Biochemist: A phenylalanine sits on a loop of our target, dTDP-4-dehydrorhamnose 3,5-epimerase from Candidatus Methylopumilus planktonicus, facing a helix of a 64-residue minibinder.

The target is: MRFSSLEIPDVLLIEPKIFEDERGIVFESYRENLIEEKIGRKISFVQENICVSKKGFVRGLHYQTYPMEQDKLVRVTRGEVFDVVVDLRKNLPTFGQYITQVLSSKNRKQLFIPFGFAHGFLTLSDESEFSYKLSNYYSPENQHCLLWSDPQLAIPWPYDFKRIKASIRDQQGHFFDHTNLEASKID

The starting binder is: MRLSKETLDKIREKGLVRIAVVNPKDPKNMKVFLEAPDGQPYVIDKDKGLKLTTPEEVEKDKSK

Modelled complex:
């Protein structure tokens, strides 16, 4: 299992080691102690969601605020997505910066996303199956949506923008605001 | 890029939908194209706020 820091170092790219023989492949998709060693703290994933999405759909950008912040461990079990993570930690020089990664069942890349980030993805294949582990339960009162099409962030989704679809809730996400995110407790 | 509250309110009020981003990794030259429900295109660049544009300008810049 290989760990790489990205443009925002607290977001980790995880690449599992693949063992192949005549039957197919085996790999460790999750190993808690290695992740904890890398991030320097304990983690406890209490919920795992599976999303199945059609080509051209965006989900996100979602986050939860105090006291229900979420670390996330995300991967694609079938298909391919364009994954986006936006730094919402207002007191850091990376505030408002974002990371993009192509995650697929073929590349088997995973992201560890600490709390304080908004997260979403666009399905590029005909269908995707997306798995994410969460360090806190879903909390409707603390869940928020940052607009995936926010003109200030200008995320370069690799798809015809007129054909991107989102749920009504995700279409009504808020704009990125340099001042409104003080309520996000990161440290 | 950072937009004023007035500009963001106009985008929401007019129902503008983002249709293209040009030079997303070059903030000085970045442009965001939007479209109203009636098809009228708009452009935002760093220095000029929200402006009307033409379909011809949208297609010209998208090909870059």
């Amino acid at each position: 299992m290989r760990f790489s820091s990205l443009e925002i170092p607290d977001v980790l790219l995880i690449e599992p080691k693949i063992f192949e023989d005549e039957r197919g492949i085996v790999f460790e998709s999750y190993r808690e102690n290695l992740i904890e060693e890398k991030i320097g703290r304990k983690i406890s994933f209490v919920q795992e969601n599976i999303c199945v999405s059609k080509k051209g759909f965006v989900r996100g950008l979602h986050y939860q605020t105090y006291p229900m912040e979420q670390d996330k461990l995300v991967r694609v079990t079938r298909g391919e997505v364009f994954d986006v993570v936006v730094d919402l930690r207002k007191n850091l020089p990376t505030f408002g910066q974002y990371i993009t990664q192509v995650l697929s069942s073929k590349n088997r890349k995973q992201l560890f996303i600490p709390f304080g980030f908004a997260h979403g993805f666009l399905t590029l294949s005909d269908e995707s199956e997306f798995s994410y582990k969460l360090s806190n339960y879903y909390s409707p009162e603390n869940q928020h949506c940052l607009l995936w099409s926010d003109p200030q962030l200008a995320i370069p989704w690799p798809y015809d923008f007129k054909r991107i679809k989102a749920s009504i809730r995700d279409q009504q996400g808020h704009f990125f605001d340099h001042t409104n995110l003080e309520a996000s407790k990161i440290d | 890029m950072r937009l004023s509250k007035e500009t963001l309110d106009k985008i929401r009020e007019k129902g503008l939908v983002r249709i293209a981003v040009v030079n997303p990794k070059d903030p000085k030259n970045m442009k965001v194209f939007l479209e109203a429900p009636d098809g009228q295109p708009y452009v935002i660049d760093k220095d000029k706020g929200l402006k009307l544009t033409t379909p011809e300008e949208v297609e010209k810049d998208k090909s870059k």

Structural biologist: That is target Phe175, which shares the site with a loop from Ser149 to Pro156 and the helical residues Phe161 and Lys162. Residues numbered 64 or below here are the binder's, and higher ones are the target's. All structures and effects are computed, not measured. Each variant is compared with the parent sequence, the best so far, which changes only when predicted binding improves.

Biochemist: What does L8R/I44V do?

Structural biologist: Leu8, in the first helix, rests against target Gln152 and Phe175, while Ile44, in the third strand, only grazes Pro151. Predicted binding is much weaker, with no reliable pose. A charge probably suits that aromatic contact less than leucine does, though the two edits cannot be separated.

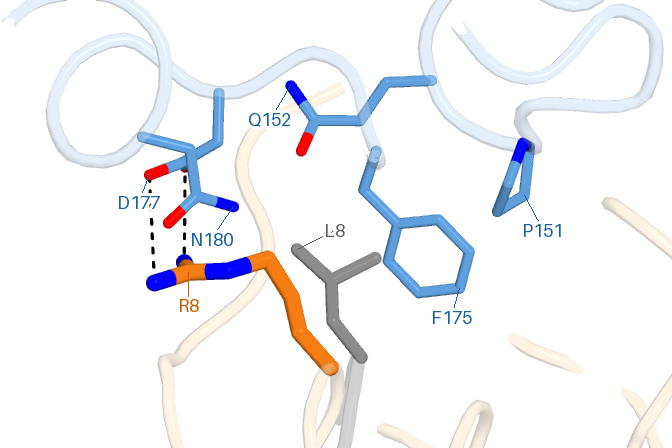
L8R near target Gln152 and Phe175, with the old side chain gray, the new one orange and the target's residues blue. Here and below, any dashes link polar atoms that lie close in one sampled model; a bond that most other predictions lack is treated as absent in the text.

Biochemist: And R18P/G49D?

Structural biologist: Arg18, in the first strand, touches target Ser149, Ala154 and Phe161 and hydrogen-bonds to the backbone of Asp150 and Ile155. Loop residue Gly49 makes no lasting contact. Predicted binding is essentially unchanged. Pro18 keeps Ser149 and Phe161 without those hydrogen bonds, suggesting they are dispensable.

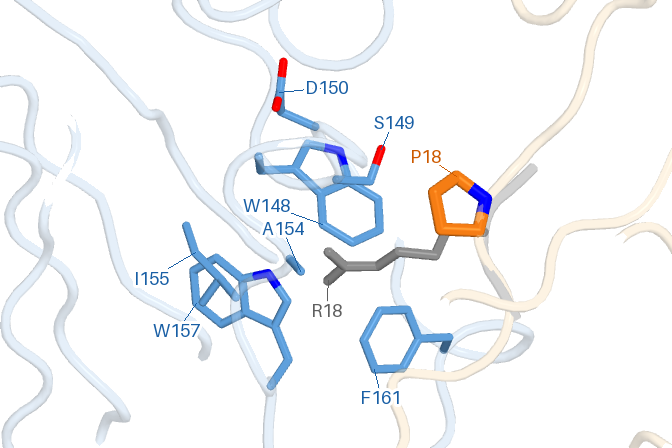
R18P with target Ser149, Asp150, Ala154, Ile155 and Phe161.

Biochemist: What about E35Q?

Structural biologist: Glu35, in the second strand, forms a salt bridge with target Lys162. The edit weakens predicted binding and leaves the pose uncertain. Glutamine is similar in size but neutral, so the charge is probably what matters.

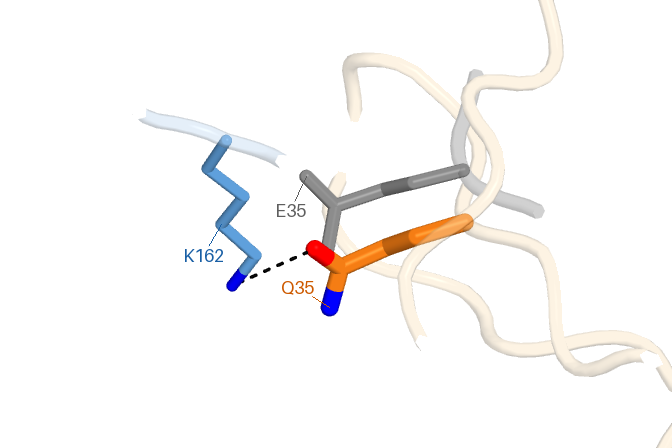
E35Q beside target Lys162.

Biochemist: How does P24L/V32Y fare?

Structural biologist: Pro24, in a loop, lies against target Pro156, and Val32, in the second strand, against Pro151. Predicted binding is far weaker, and no dependable pose emerges. Either larger side chain could disturb the fit against these rigid rings.

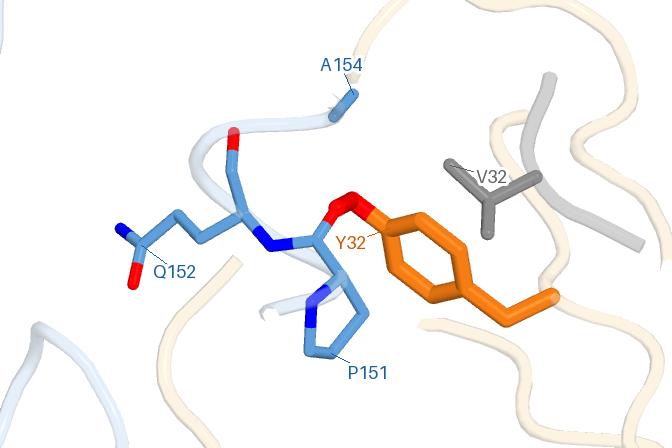
V32Y with target Pro151, Gln152 and Ala154.

Biochemist: What happens with M30F/L34F?

Structural biologist: Loop residue Met30 contacts target Ala154, while Leu34, in the second strand, has no regular partner on the target. The pair gives much weaker predicted binding and no trustworthy pose. A stiff ring may fit Ala154 less well than flexible methionine, or Phe34 may disturb the binder's fold.

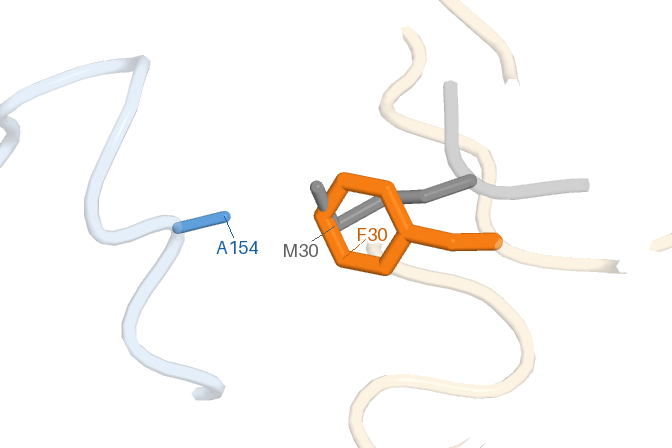
M30F beside target Ala154.

Biochemist: And K10L?

Structural biologist: Lys10, in the first helix, has no steady contact with the target. Predicted binding is stronger, so this becomes the parent sequence. Leu10 makes no steady contact either, but Val17 now touches target Trp148 and Gln171 and forms a backbone hydrogen bond to Ser149. Arg18 leaves Ser149, Asp150 and Ala154. The benefit seems indirect, perhaps through how the helix and first strand settle together.

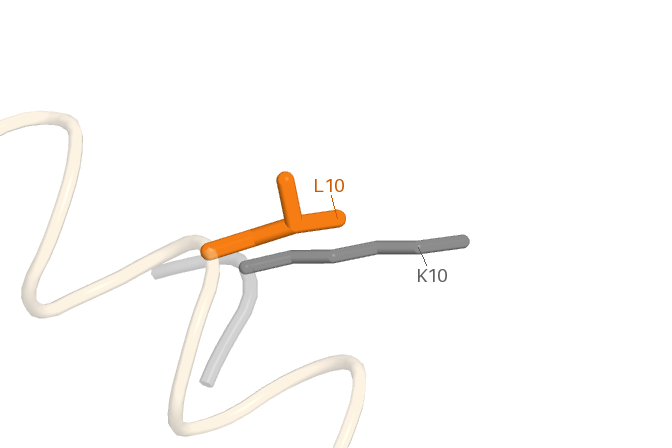
K10L, with no target residue close enough to draw.

Biochemist: What does R12I do?

Structural biologist: Arg12, on the same helix, lies against target Phe175 and hydrogen-bonds to the backbone of Gly173. With isoleucine, predicted binding is far weaker and the pose unreliable. Isoleucine lacks both the reach and the side-chain hydrogen-bond donors, which likely explains the loss.

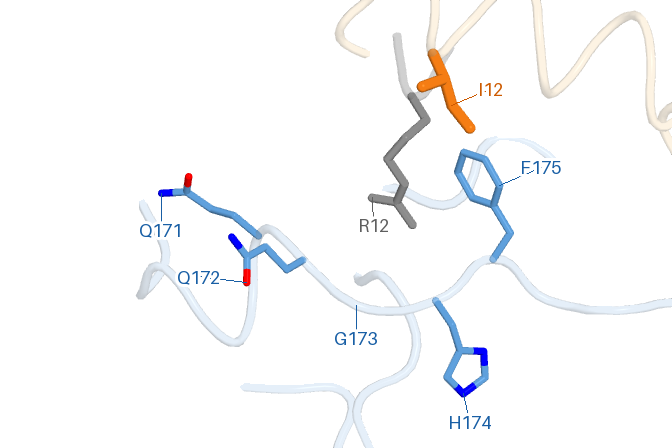
R12I near target Gly173 and Phe175.

Biochemist: And its neighbor, with I11T?

Structural biologist: Ile11 also presses on target Phe175. Predicted binding becomes much weaker, without a convincing pose. Threonine keeps the branched shape but is smaller and polar, so it probably covers the ring poorly.

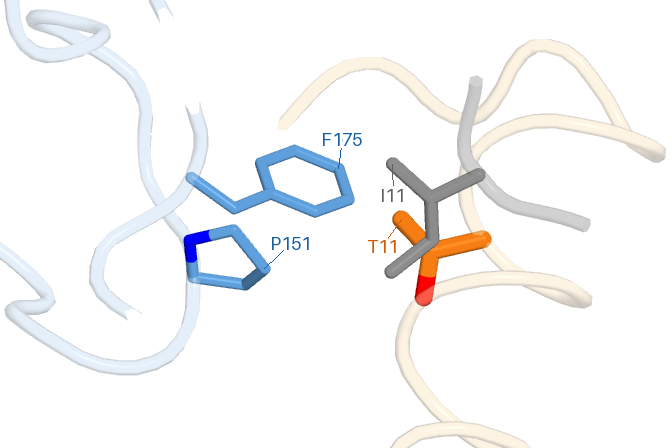
I11T with target Pro151 and Phe175.

Biochemist: What about G15K/R18Q?

Structural biologist: Gly15 is a loop residue with no lasting target contact. Arg18 now touches target Phe161 and Lys162 and hydrogen-bonds to the latter's backbone. This variant's predicted binding is weaker. Gln18 keeps Phe161 and bonds to the Ile155 backbone, but Arg12 loses its bond to Gly173, and Val17 leaves Trp148 and Ser149. Those losses may outweigh the new bond.

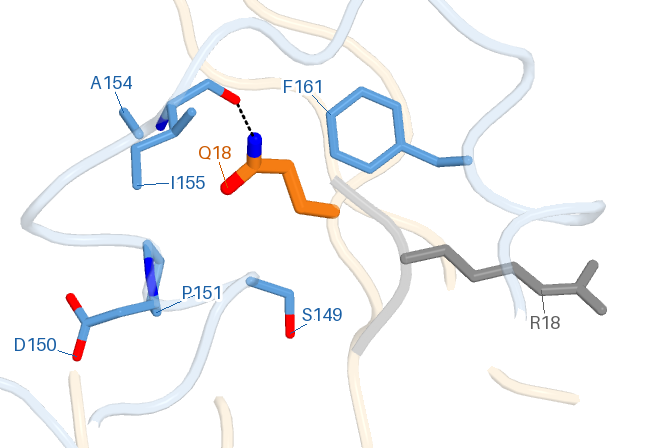
R18Q with target Ile155 and Phe161, the old binder laid onto the new pose.

Biochemist: How does R18K/I19E come out?

Structural biologist: Arg18 has those same contacts, and Ile19, next along the strand, touches target Ser149. Predicted binding is much weaker, and the binder finds no clear placement. Lysine preserves the charge at 18, so I suspect the acid replacing a nonpolar contact at 19, though neither edit is isolated.

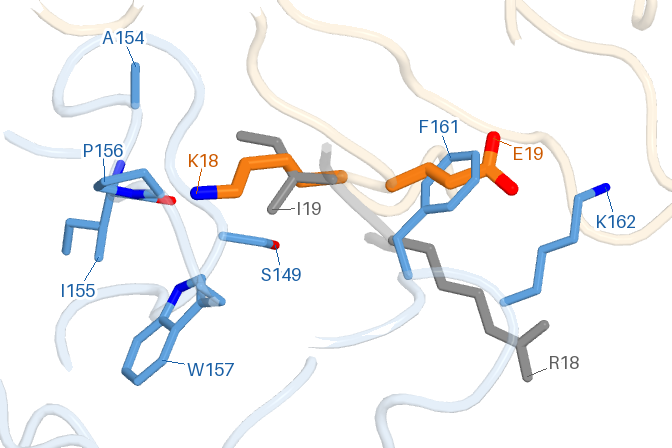
R18K/I19E near target Ser149, Phe161 and Lys162, laid onto the earlier design's pose.

Biochemist: And A20W?

Structural biologist: Ala20, in the first strand, sits against target Phe161. The result is far weaker predicted binding. Trp20 only brushes Phe161, while Arg18 loses Lys162 and Val17 loses Trp148. The large ring probably cannot fit without displacing the strand.

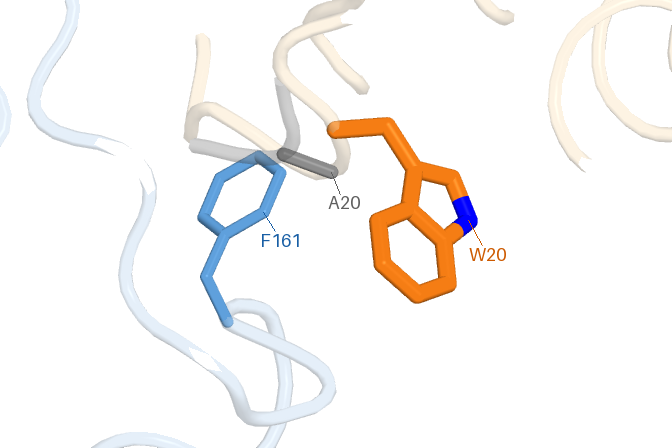
A20W beside target Phe161.

Biochemist: What does R12Y/A20M give?

Structural biologist: Arg12 engages target Gly173 and Phe175, and Ala20 meets Phe161. Predicted binding is again much weaker, with no reliable pose. Tyrosine may not reproduce arginine's backbone hydrogen bond, and methionine may crowd position 20. Either could be responsible.

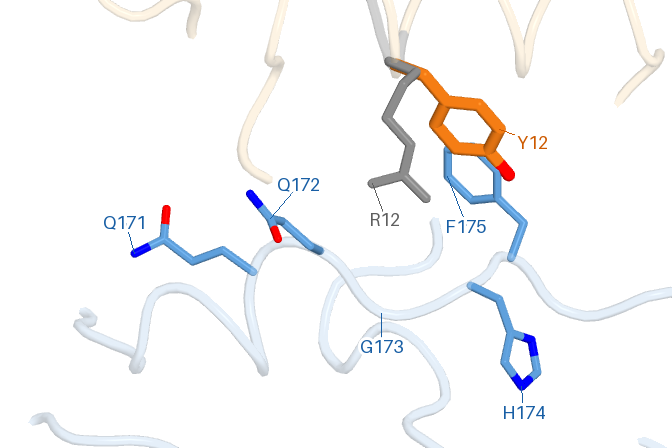
R12Y near target Gly173 and Phe175, laid onto the earlier design's pose.

Biochemist: What about P24L alone?

Structural biologist: Pro24 rests on target Pro156. Replacing it makes predicted binding far weaker. Leu24 still touches Pro156, but the first strand's contacts rearrange: Val17 loses Trp148, Ser149 and Gln171, while Arg18 gains Ala154 and Ile155, and Ile19 gains Lys162. Proline probably shapes the loop as well as supplying a contact.

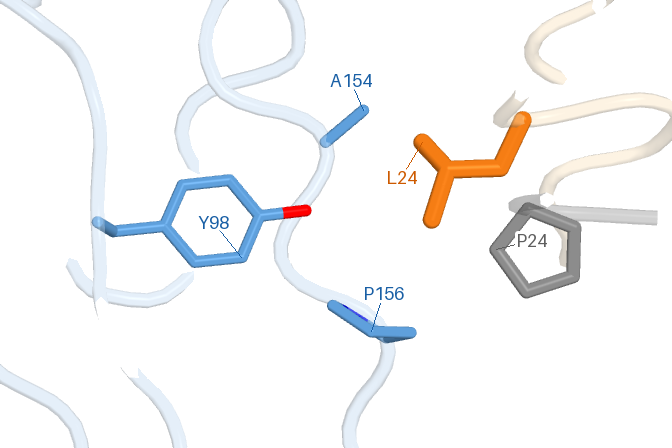
P24L with target Ala154 and Pro156.

Biochemist: And R12H/P24V?

Structural biologist: This replaces Arg12, at target Gly173 and Phe175, and Pro24, at Pro156. Much weaker binding is predicted, and the pose is unresolved. Histidine is shorter than arginine and valine lacks proline's backbone constraint, so both may contribute.

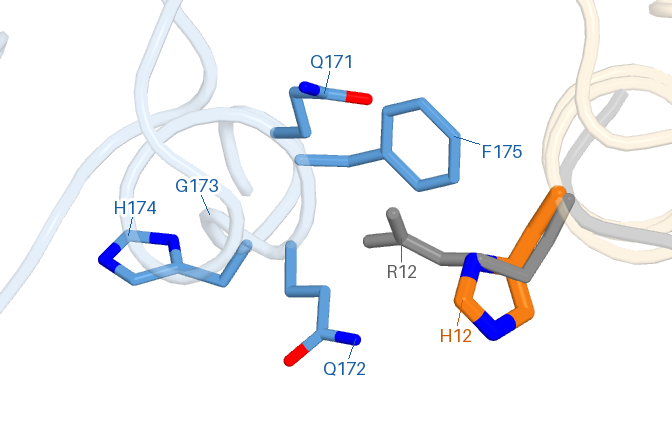
R12H near target Gly173 and Phe175, laid onto the earlier design's pose.

Biochemist: What happens with R18M/L52P?

Structural biologist: Arg18 contacts target Phe161 and Lys162, while Leu52, in a loop, has no steady target partner. The pair strengthens predicted binding and becomes the parent sequence. The pose shifts, with Met18 against Ser149 and Phe161 and Ile19 against Lys162. Ile11 loses Phe175, and Val17 loses Trp148 and Ser149. A flexible, uncharged chain plausibly suits Phe161, though Pro52 could contribute without touching the target.

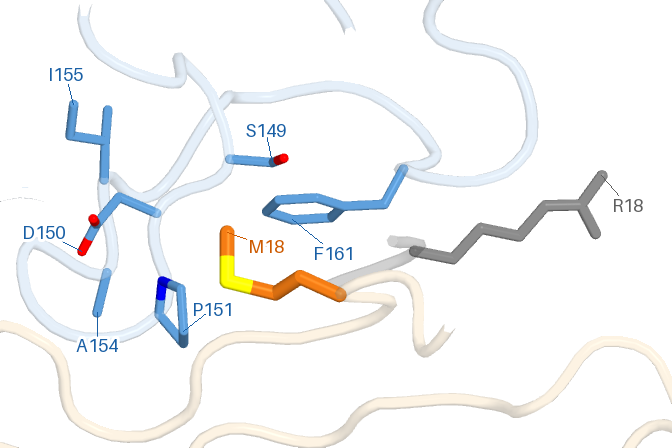
R18M with target Ser149 and Phe161, the old binder laid onto the new pose.

Biochemist: And L3R/A20S?

Structural biologist: Leu3, near the N-terminus, covers target Pro151 and Gln152 and forms a backbone hydrogen bond to Gln152. Ala20 now only skims Phe161. Predicted binding is weaker. Ser20 skims it too, but Arg3 has no steady contact, and Met1 loses Gln152, Leu8 loses Phe175 and Met30 loses Ala154. Arg12 gains a salt bridge with Asp177, apparently too little compensation. Leu3 probably anchors this end of the binder.

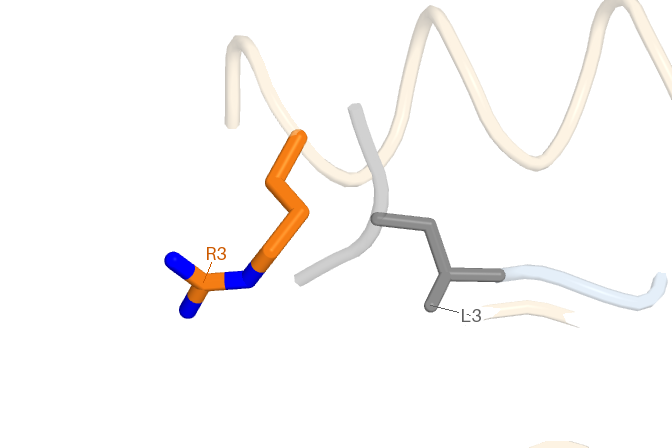
L3R, with the old binder laid onto the new pose and no target residue close enough to draw.

Biochemist: How does V21L/K60R fare?

Structural biologist: Val21, in the first strand, touches target Ala154, and Lys60, in the second helix, has no lasting target contact. Here predicted binding is stronger, giving a new parent sequence. Leu21 spans Ala154, Pro156 and Phe161, while Ile11 regains Phe175 and Met18 adds Pro151. Arg60 stays off the target, so the longer leucine filling a nonpolar patch is the likelier cause, though it is not isolated.

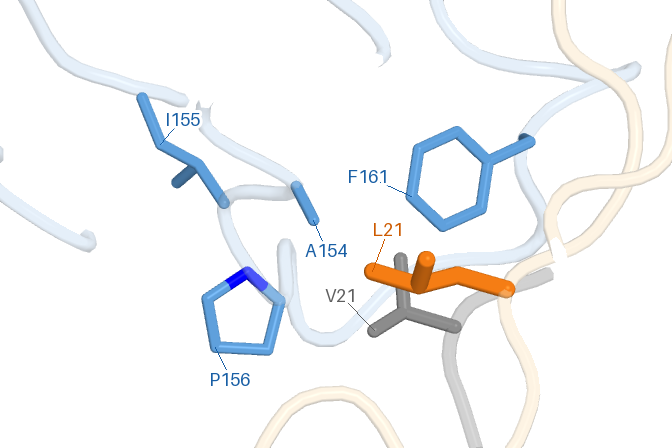
V21L with target Ala154, Pro156 and Phe161.

Biochemist: What about G15K/K28D?

Structural biologist: Gly15 and Lys28 are both in loops, without steady target contacts. Predicted binding stays about the same, and the parent sequence stands. Neither new side chain engages the target. This hints that R18Q drove the loss in G15K/R18Q, although the parent sequence was different then.

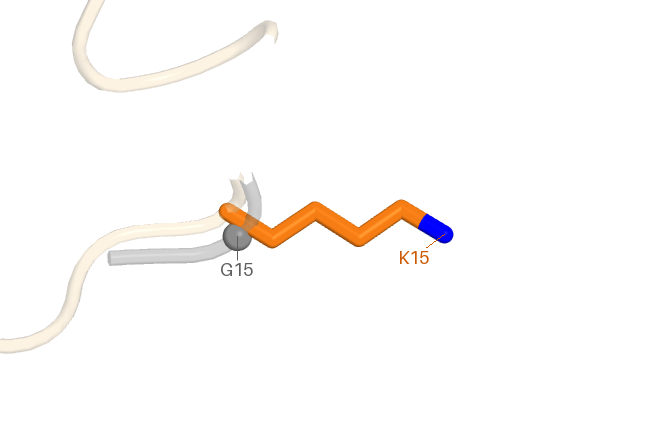
G15K, with no target residue close enough to draw.

Biochemist: Which design is best overall?

Structural biologist: The one carrying K10L/R18M/V21L/L52P/K60R. Its predicted binding is far stronger than the starting binder's, and its interface is modelled with confidence.

Its sequence is: MRLSKETLDLIREKGLVMIALVNPKDPKNMKVFLEAPDGQPYVIDKDKGLKPTTPEEVERDKSK

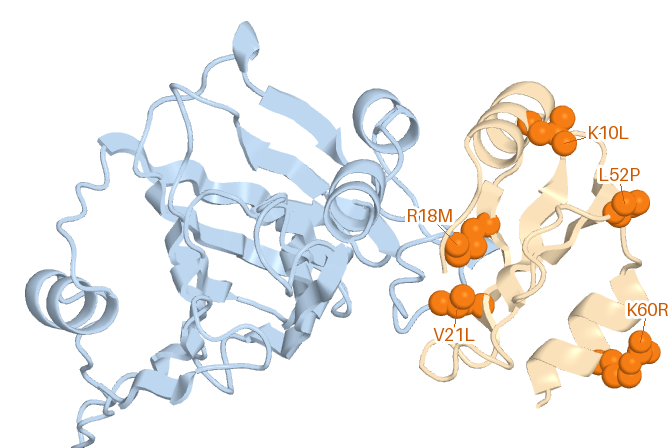
The final complex, with the target pale blue, the binder pale orange and the side chains that differ from the start as orange spheres.

Biochemist: So what does this target want from a binder?

Structural biologist: The predictions favor nonpolar side chains over its rings, with a few well-placed polar contacts. Binder Leu8 and Ile11 cover target Phe175, alongside Arg12, which also reaches the Gly173 backbone. Leu3 covers Pro151 and Gln152, with backbone hydrogen bonds from Met1 and Leu3 securing that end. Met18 and Leu21 share Phe161, with Leu21 extending to Ala154 and Pro156, and Met30 also meeting Ala154. Target Lys162 takes an acid at 35 and a nonpolar neighbor at 19, while binder Arg2 pairs with target Glu182. Away from the interface, leucine is favored at 10.

The predictions argue against replacing Arg12 or Pro24, neutralizing Glu35, putting a small polar residue at 11 or adding bulk at 20. On evidence from paired edits only, they also discourage charges at 3, 8 and 19 and aromatic rings at 30, 32 and 34.